# Minibinder design against Lactococcus lysozyme

Target, lysozyme from Lactococcus (possibly a single domain of it): MKVGTKGLNLIKEYEGCRLTAYDIGDGMITIGWGHAESKSSTSLVAGVTTWSQAKADAQLVSDLVSYENAVSGFFTRSFNQSQFDALVSFAYNLGGGVFDKYGWSRTASDSWICSQMILYV

Starting binder: RRRRRRLSRRTYERLMKEFRELQEAIEEEYAASSSGSSSMTEEEFYNKLFSLIMEFQHRIQKAAREEEEQ

Predicted complex (target, then binder):
Amino acid sequence: MKVGTKGLNLIKEYEGCRLTAYDIGDGMITIGWGHAESKSSTSLVAGVTTWSQAKADAQLVSDLVSYENAVSGFFTRSFNQSQFDALVSFAYNLGGGVFDKYGWSRTASDSWICSQMILYV
Amino acid sequence: RRRRRRLSRRTYERLMKEFRELQEAIEEEYAASSSGSSSMTEEEFYNKLFSLIMEFQHRIQKAAREEEEQ
Repeated sequence: MKVGTKGLNLIKEYEGCRLTAYDIGDGMITIGWGHAESKSSTSLVAGVTTWSQAKADAQLVSDLVSYENAVSGFFTRSFNQSQFDALVSFAYNLGGGVFDKYGWSRTASDSWICSQMILYV
Repeated sequence: RRRRRRLSRRTYERLMKEFRELQEAIEEEYAASSSGSSSMTEEEFYNKLFSLIMEFQHRIQKAAREEEEQ
């Protein structure tokens, strides 16, 4: 399952897009829709590396794949598009291992999931 | 992937107050559906809750970035 257009637009609304790489002092170099690579392993150069808008858009879709797989690979129950997008966003913000790290059930109820996600708002 | 940023207590509390007010409104509307006062389905209820949570996770992170730039 993939993040839908509404979920992508929400991420874009709040991430903002910059087409020249920049450094916000967190040990990462950032470019595009919040794409970040560790300074220790990146070829991105703050103030120098540039992307086209098309590259930035493609990278966001690509960056979400591992988190989409984390959600789909962990849960044995189904979700609708709104639920899936929110779970992918949750994993994107907290790390793809979040469900295992905090001992979630693979069949967790909607109400339980909401109660847990709220703790990290 | 991005490192979490700290947000001032005042701004965090303001955003969380807004979040809880919206959450409570959704929950009250759904509770009213059992008495026939509302037409909200269980599916619509959870769609609204999941979306609200996703939005505020991003809103708080955006606010933290903006405070650090000021």

All structures and binding effects here are computed predictions, not experimental findings.

## The binder's N-terminal loop

The model suggests that R3D leaves affinity for the target about where it was. Arg3, in the binder's N-terminal loop, rests against target Asp26, whereas Asp3 finds no lasting partner. Like charges may keep the aspartates apart, but the lost contact seems to matter little. The starting sequence remains the working design.

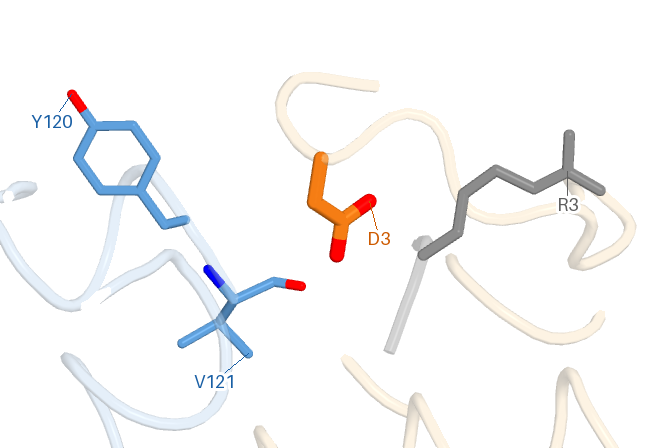
R3D near target Tyr120 and Val121, with the old binder laid onto the new pose, the old side chain gray, the new one orange and target residues blue. These views use one predicted model apiece and draw its polar contacts as dashes; a bond that most other predictions lack is treated as absent in the text.

With R3K, predicted binding holds steady. Lys3 keeps the positive charge and lies against target Asp26 as arginine does, so the working design stays as it is.

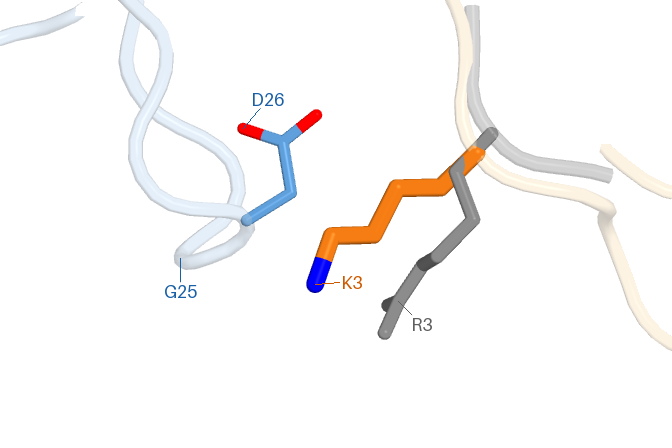
R3K beside target Gly25 and Asp26.

## Helix 2 and the loop contacts

When F50L is introduced, the modelled complex is much weaker. Phe50, on the binder's second helix, fills a largely hydrophobic pocket formed by target Gln83, Ala86, Leu87, Asp110, Ile113, Cys114 and Met117. The smaller leucine no longer reaches Leu87, Asp110 or Ile113, and new contacts elsewhere with target Asn80 and Val121 do not compensate. The pocket appears to need the ring's bulk, and Phe50 stays.

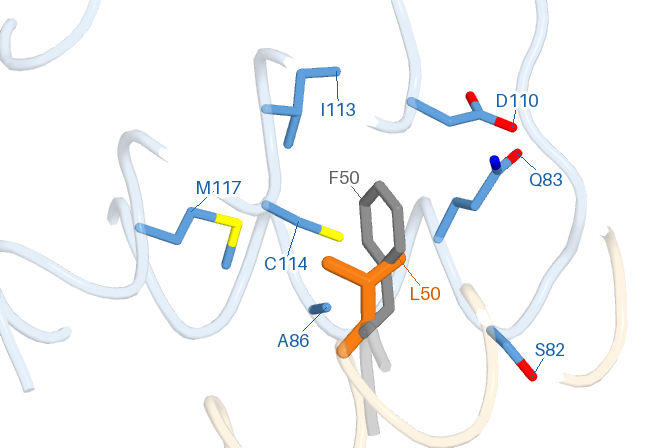
F50L among target Gln83, Ala86, Asp110, Ile113, Cys114 and Met117.

The model suggests that R2W, Y46N and E55W together leave affinity far lower than before. Trp2 gives up the salt bridge to target Glu15 and only grazes Asn93. On helix 2, Asn46 hydrogen bonds to target Asp110 but loses the tyrosine's contact with Ser111, while Trp55 loses the glutamate's hydrogen bond and packing with target Tyr14. Neither tryptophan finds much surface to cover. The loss cannot be assigned to one mutation, and none is kept.

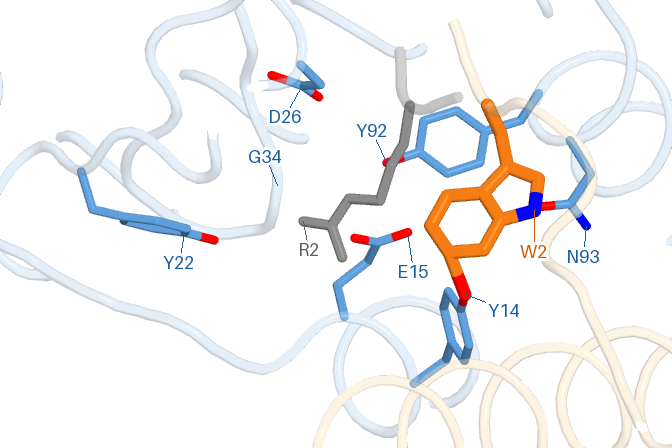
R2W near target Glu15, Tyr22, Tyr92 and Asn93.

With R1I, computed binding is essentially unchanged. Arg1, at the tip of the binder's loop, only brushes target residues such as Ala36 and Tyr67, and Ile1 has no persistent contact. There is little to lose here, and the mutation is not adopted.

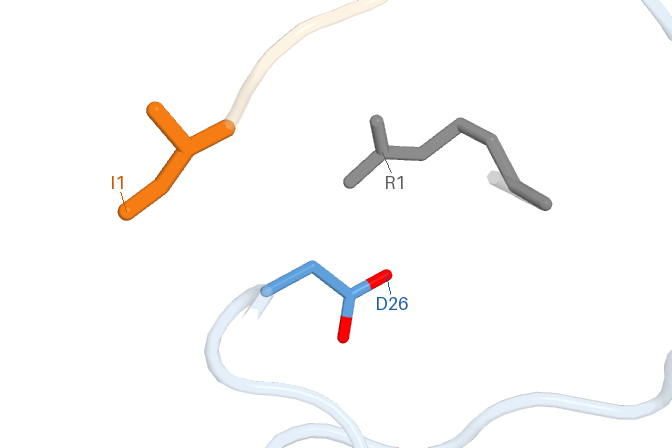
R1I near target Asp26, with the old binder laid onto the new pose.

When N47L is introduced, the predicted complex is far weaker. Asn47, on helix 2, hydrogen bonds to target Asn80 and sits against Ser82. Leucine is similar in size and still meets Ser82, but cannot form the bond, and binder Phe50 also loses touch with target Met117. This polar spot probably needs a polar partner, so Asn47 is retained.

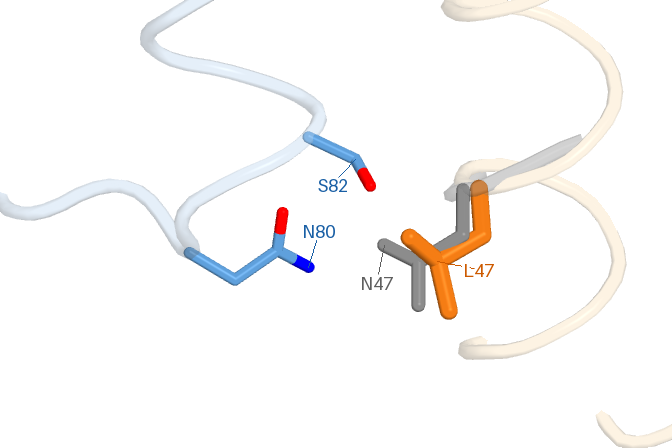
N47L beside target Asn80 and Ser82.

## Around target Val121, Tyr92 and Asp110

The model suggests that R5Y, L7P and Q57G together leave affinity higher than before. In the binder's loop, Tyr5 skims target Ile24 as arginine did, and position 7 stays off the interface. On helix 2, Gly57 gives up most of the glutamine's contact with target Val121. Binder Arg2 gains a hydrogen bond to target Tyr92, while binder Tyr12 loses its bond to the Val121 backbone.

These contacts do not readily explain the gain. Proline might stiffen the loop, or glycine might let the helix settle closer, but no candidate separates the mutations. All three enter the working design.

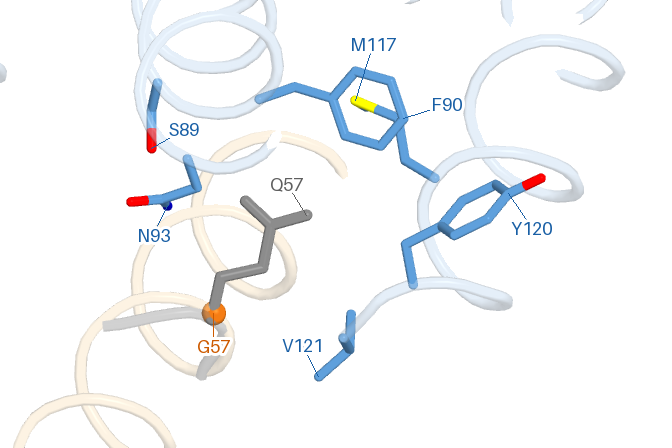
Q57G near target Ser89, Asn93, Met117 and Val121.

With R2L, Y46N and R65K, predicted binding weakens sharply. Leu2 lies against target Gly34 and Tyr92, but lacks the arginine's salt bridge to Glu15 and hydrogen bond to Tyr92. Asn46 bonds to target Asp110 at the expense of the ring's packing across Asp110, Ser111 and Cys114. Lys65 drops the hydrogen bond to the backbone of target Tyr14. Both candidates with Asn46 fare badly, though both also replace Arg2, so the cause is uncertain. The set is discarded.

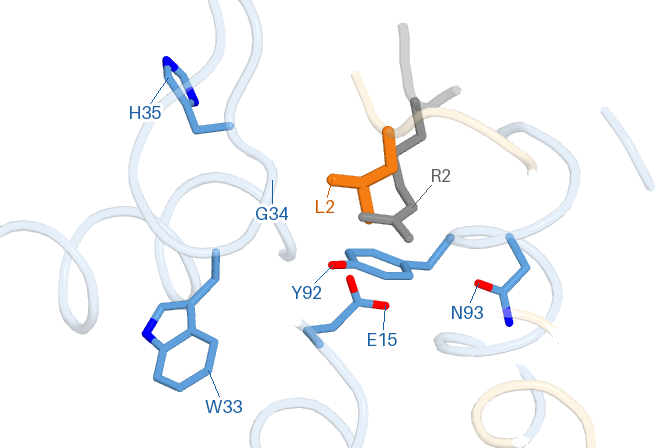
R2L near target Glu15, Gly34 and Tyr92.

When R2D, Y46I and F56L are introduced, the modelled complex is about as tight as before. Asp2 trades target Glu15 and Tyr92 for a hydrogen bond to Tyr67, and Ile46 shifts to target Gln83. Leu56, on helix 2, meets target Val121 more fully than phenylalanine does, and binder Arg65 picks up a salt bridge to Glu15. Gains may offset losses, but evidently neither Arg2 nor Tyr46 is indispensable. The working design is unchanged.

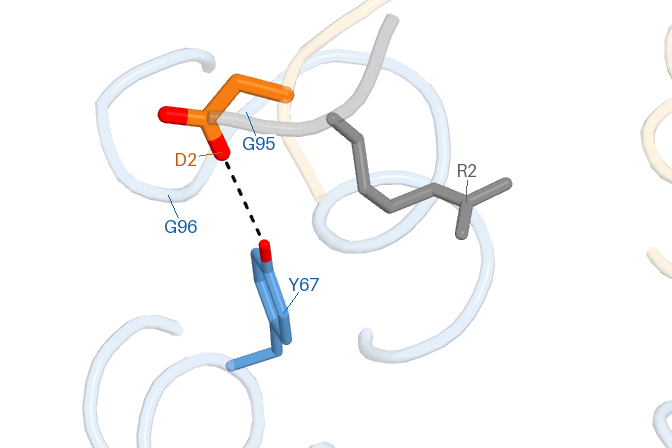
R2D near target Tyr67, Gly95 and Gly96, with the old binder laid onto the new pose.

The model suggests that F50G, M54G and R59Q leave affinity far lower, and it cannot place this candidate reliably. In the working design, Phe50 fills its pocket, Met54 nestles among target Gly7, Leu10, Ile11, Asp85, Ala86 and Ser89, and Arg59 leans on target Tyr14. Glycines would empty both hydrophobic sites and could destabilize the helix, though each mutation's share is unknown. None is carried forward.

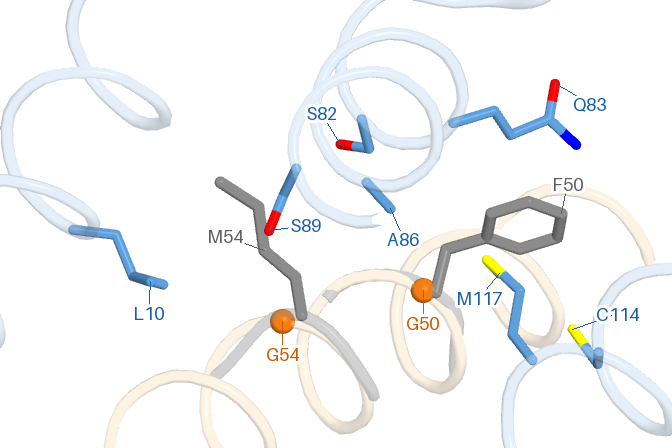
F50G and M54G near target Leu10, Ala86, Ser89 and Met117, with the variant laid onto the earlier design's pose.

With Y46I, I60Y and R65K, computed binding weakens. Ile46 touches target Gln83 and Asp110 but leaves Ser111 and Cys114. Tyr60 simply takes over the isoleucine's contact with target Val121, and Lys65 bonds to target Tyr22 instead of the Tyr14 backbone. Binder Leu49 also loses target Cys114, and binder Arg2 its bond to Tyr92. Since Ile46 was tolerated in other company, the mutations at 60 and 65 may contribute. The candidate is set aside.

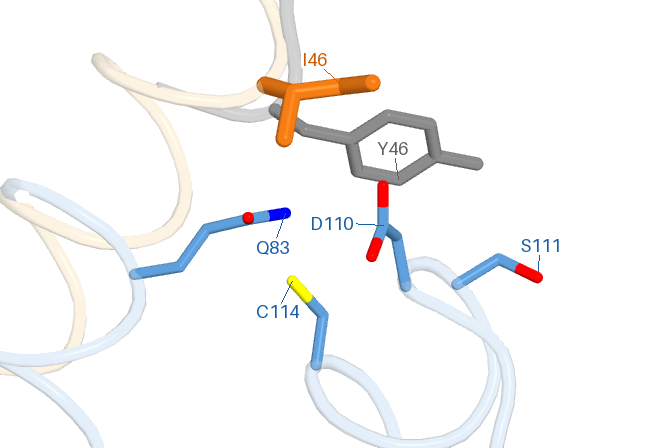
Y46I near target Gln83, Asp110, Ser111 and Cys114.

When R1F, R2I and Q23Y are introduced, the predicted complex is weaker. Phe1 settles against target Tyr92, and Ile2 moves to Leu94, abandoning the arginine's bonds to Glu15 and Tyr92. On helix 1, Tyr23 makes fuller contact with target Ile118 than glutamine does. Binder Arg3 gains bonds to target Asp26 and Thr30, yet the added contacts bring no net benefit. Every candidate with a hydrophobic residue at position 2 has lost ground, although always alongside other mutations. These are not kept.

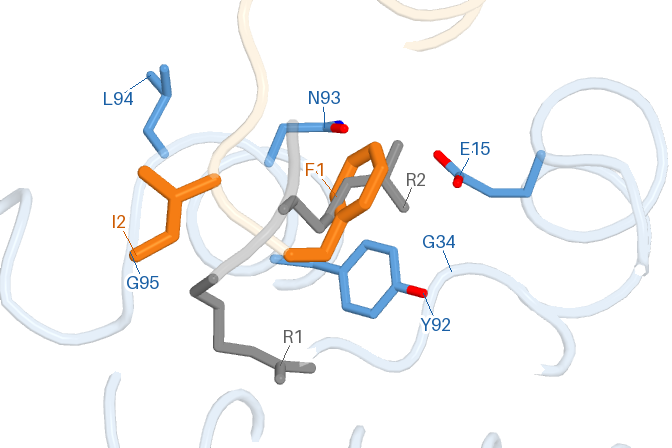
R1F and R2I near target Glu15, Tyr92 and Leu94, with the old binder laid onto the new pose.

## The Tyr14 and Cys114 patches

The model suggests that H58L leaves affinity higher than before. His58, on helix 2, lies against target Leu10 and Tyr14 and hydrogen bonds to Ser89. Leucine forfeits that bond but adds contact with Ile11, and this nonpolar patch probably rewards a hydrophobic side chain more than a polar bond. The binder's loop also shifts: Arg1 and Arg3 bond to the backbone of target Ala36 and Asp26 respectively, while Arg2 leaves Tyr92 for Gly34. Leu58 joins the working design.

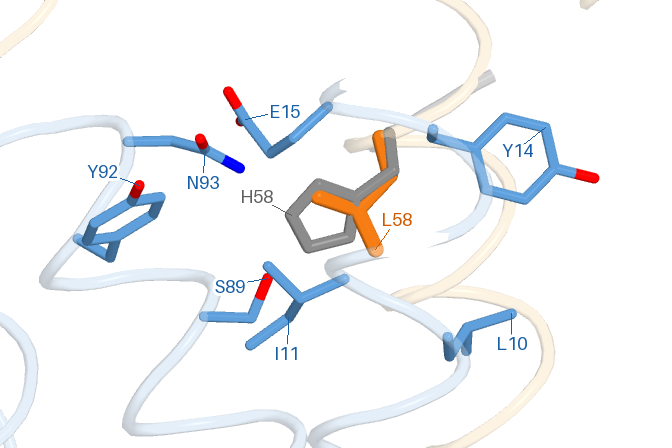
H58L among target Leu10, Ile11, Tyr14 and Ser89.

With E21K, E24A and E42K, predicted binding holds steady. Positions 21 and 24 on helix 1 and 42 on helix 2 have no lasting target contact before or after, which probably explains why so large a change in charge goes unnoticed. The glutamates stay.

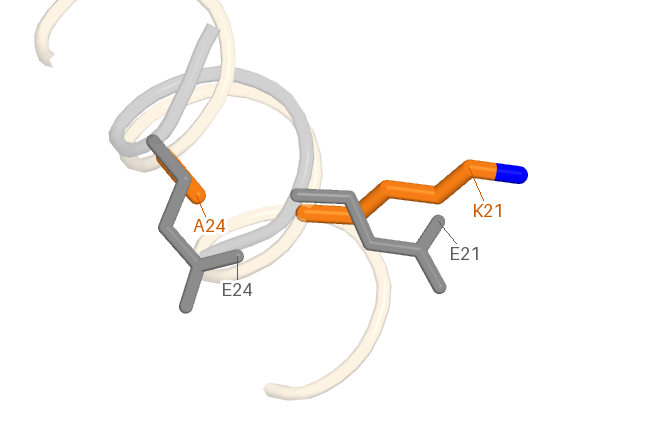
E21K and E24A, with no target residue close enough to be drawn.

When R3N, E55R and I60T are introduced, the modelled complex is about as strong as before. Asn3 keeps the hydrogen bond to the backbone of target Asp26 and also bonds to its side chain. Arg55 preserves the glutamate's packing against target Leu10 and Tyr14 and its bond to Tyr14, adding a salt bridge to Glu13. The smaller Thr60 draws back from target Val121, where binder Phe56 gains contact and Met16 loses it. Position 55 seems to accept either charge on a long polar side chain. The working design stands.

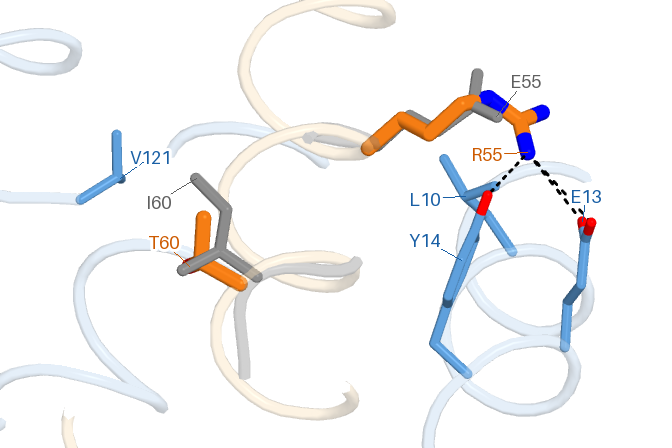
E55R and I60T near target Leu10, Glu13, Tyr14 and Val121.

The model suggests that R1Y, L49M and F50H leave affinity far lower, with no dependable bound structure to inspect. In the working design, Arg1 meets target Ala36 and Tyr67, Leu49 covers target Cys114, and Phe50 occupies the adjoining pocket. Histidine is smaller and more polar than phenylalanine, and F50L alone was costly, so F50H is the likeliest cause. All three are dropped.

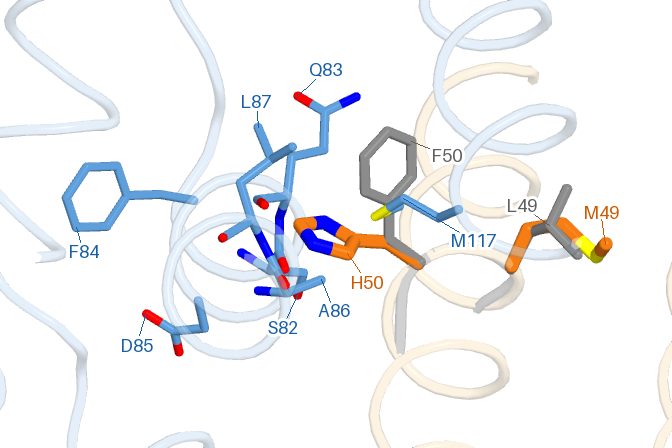
F50H and L49M near target Gln83, Ala86, Leu87 and Met117, with the variant laid onto the earlier design's pose.

With N47D, I53F and L58H, computed binding weakens greatly. Asp47 retains the contacts with target Asn80 and Ser82 but brings a charge. Phe53, on helix 2, keeps target Cys114 and Met117 while losing the isoleucine's contact with Ile118. His58 regains the bond to target Ser89 and touches Tyr92, but loses Leu10. Undoing H58L probably accounts for part of the drop, and the new charge or bulkier ring may add to it. None is adopted.

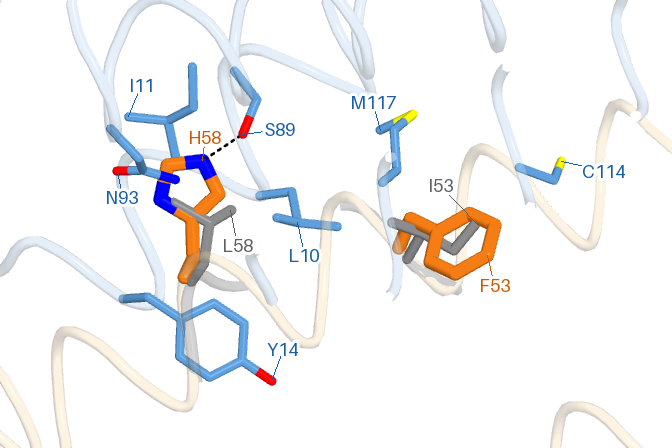
L58H and I53F near target Leu10, Tyr14, Ser89, Cys114 and Met117.

When L49D, E55R and R59P are introduced, the predicted complex is far weaker, and its arrangement is too uncertain to read contacts from. Asp49 would put a charge where leucine covers target Cys114. Pro59 would remove the arginine's contact with target Tyr14 and could kink helix 2. Arg55 was tolerated earlier, making the other two the more plausible causes. The candidate is not taken forward.

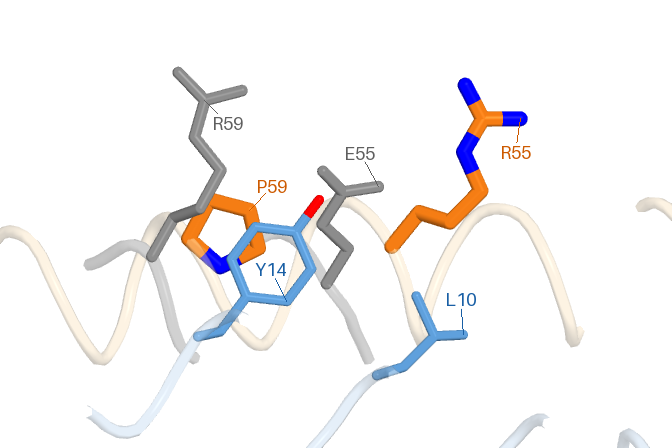
E55R and R59P near target Leu10 and Tyr14.

## What this target wants from a binder

The best design overall carries R5Y, L7P, Q57G and H58L. It has a confidently modelled interface and is predicted to bind better than the starting sequence.

Final binder: RRRRYRPSRRTYERLMKEFRELQEAIEEEYAASSSGSSSMTEEEFYNKLFSLIMEFGLRIQKAAREEEEQ

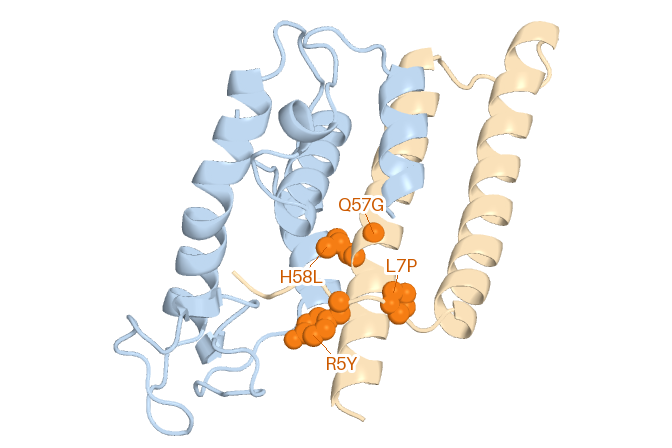
The final complex, with the target pale blue, the binder pale orange and side chains that differ from the start as orange spheres.

The predictions favor an intact helix 2 with a hydrophobic face. The clearest preferences, each from a single mutation, are Phe50 in the pocket by target Ala86 and Met117, Leu58 against target Leu10, Ile11 and Tyr14, and a hydrogen-bonding Asn47 opposite target Asn80. Binder Leu49, Ile53 and Met54 complete the nonpolar face, though they were only changed in combination.

At the edges, the predictions lean toward a bulky residue at binder position 46, a long polar one at 55, and Arg65 against the backbone of target Tyr14. Positions 1 and 3 tolerate substitution, as do 21, 24 and 42 away from the interface.

They disfavor a smaller residue at binder position 50 and leucine at 47. On less direct evidence, they also argue against hydrophobic residues at 2, asparagine at 46, a charge at 49, glycine at 54 and proline within helix 2.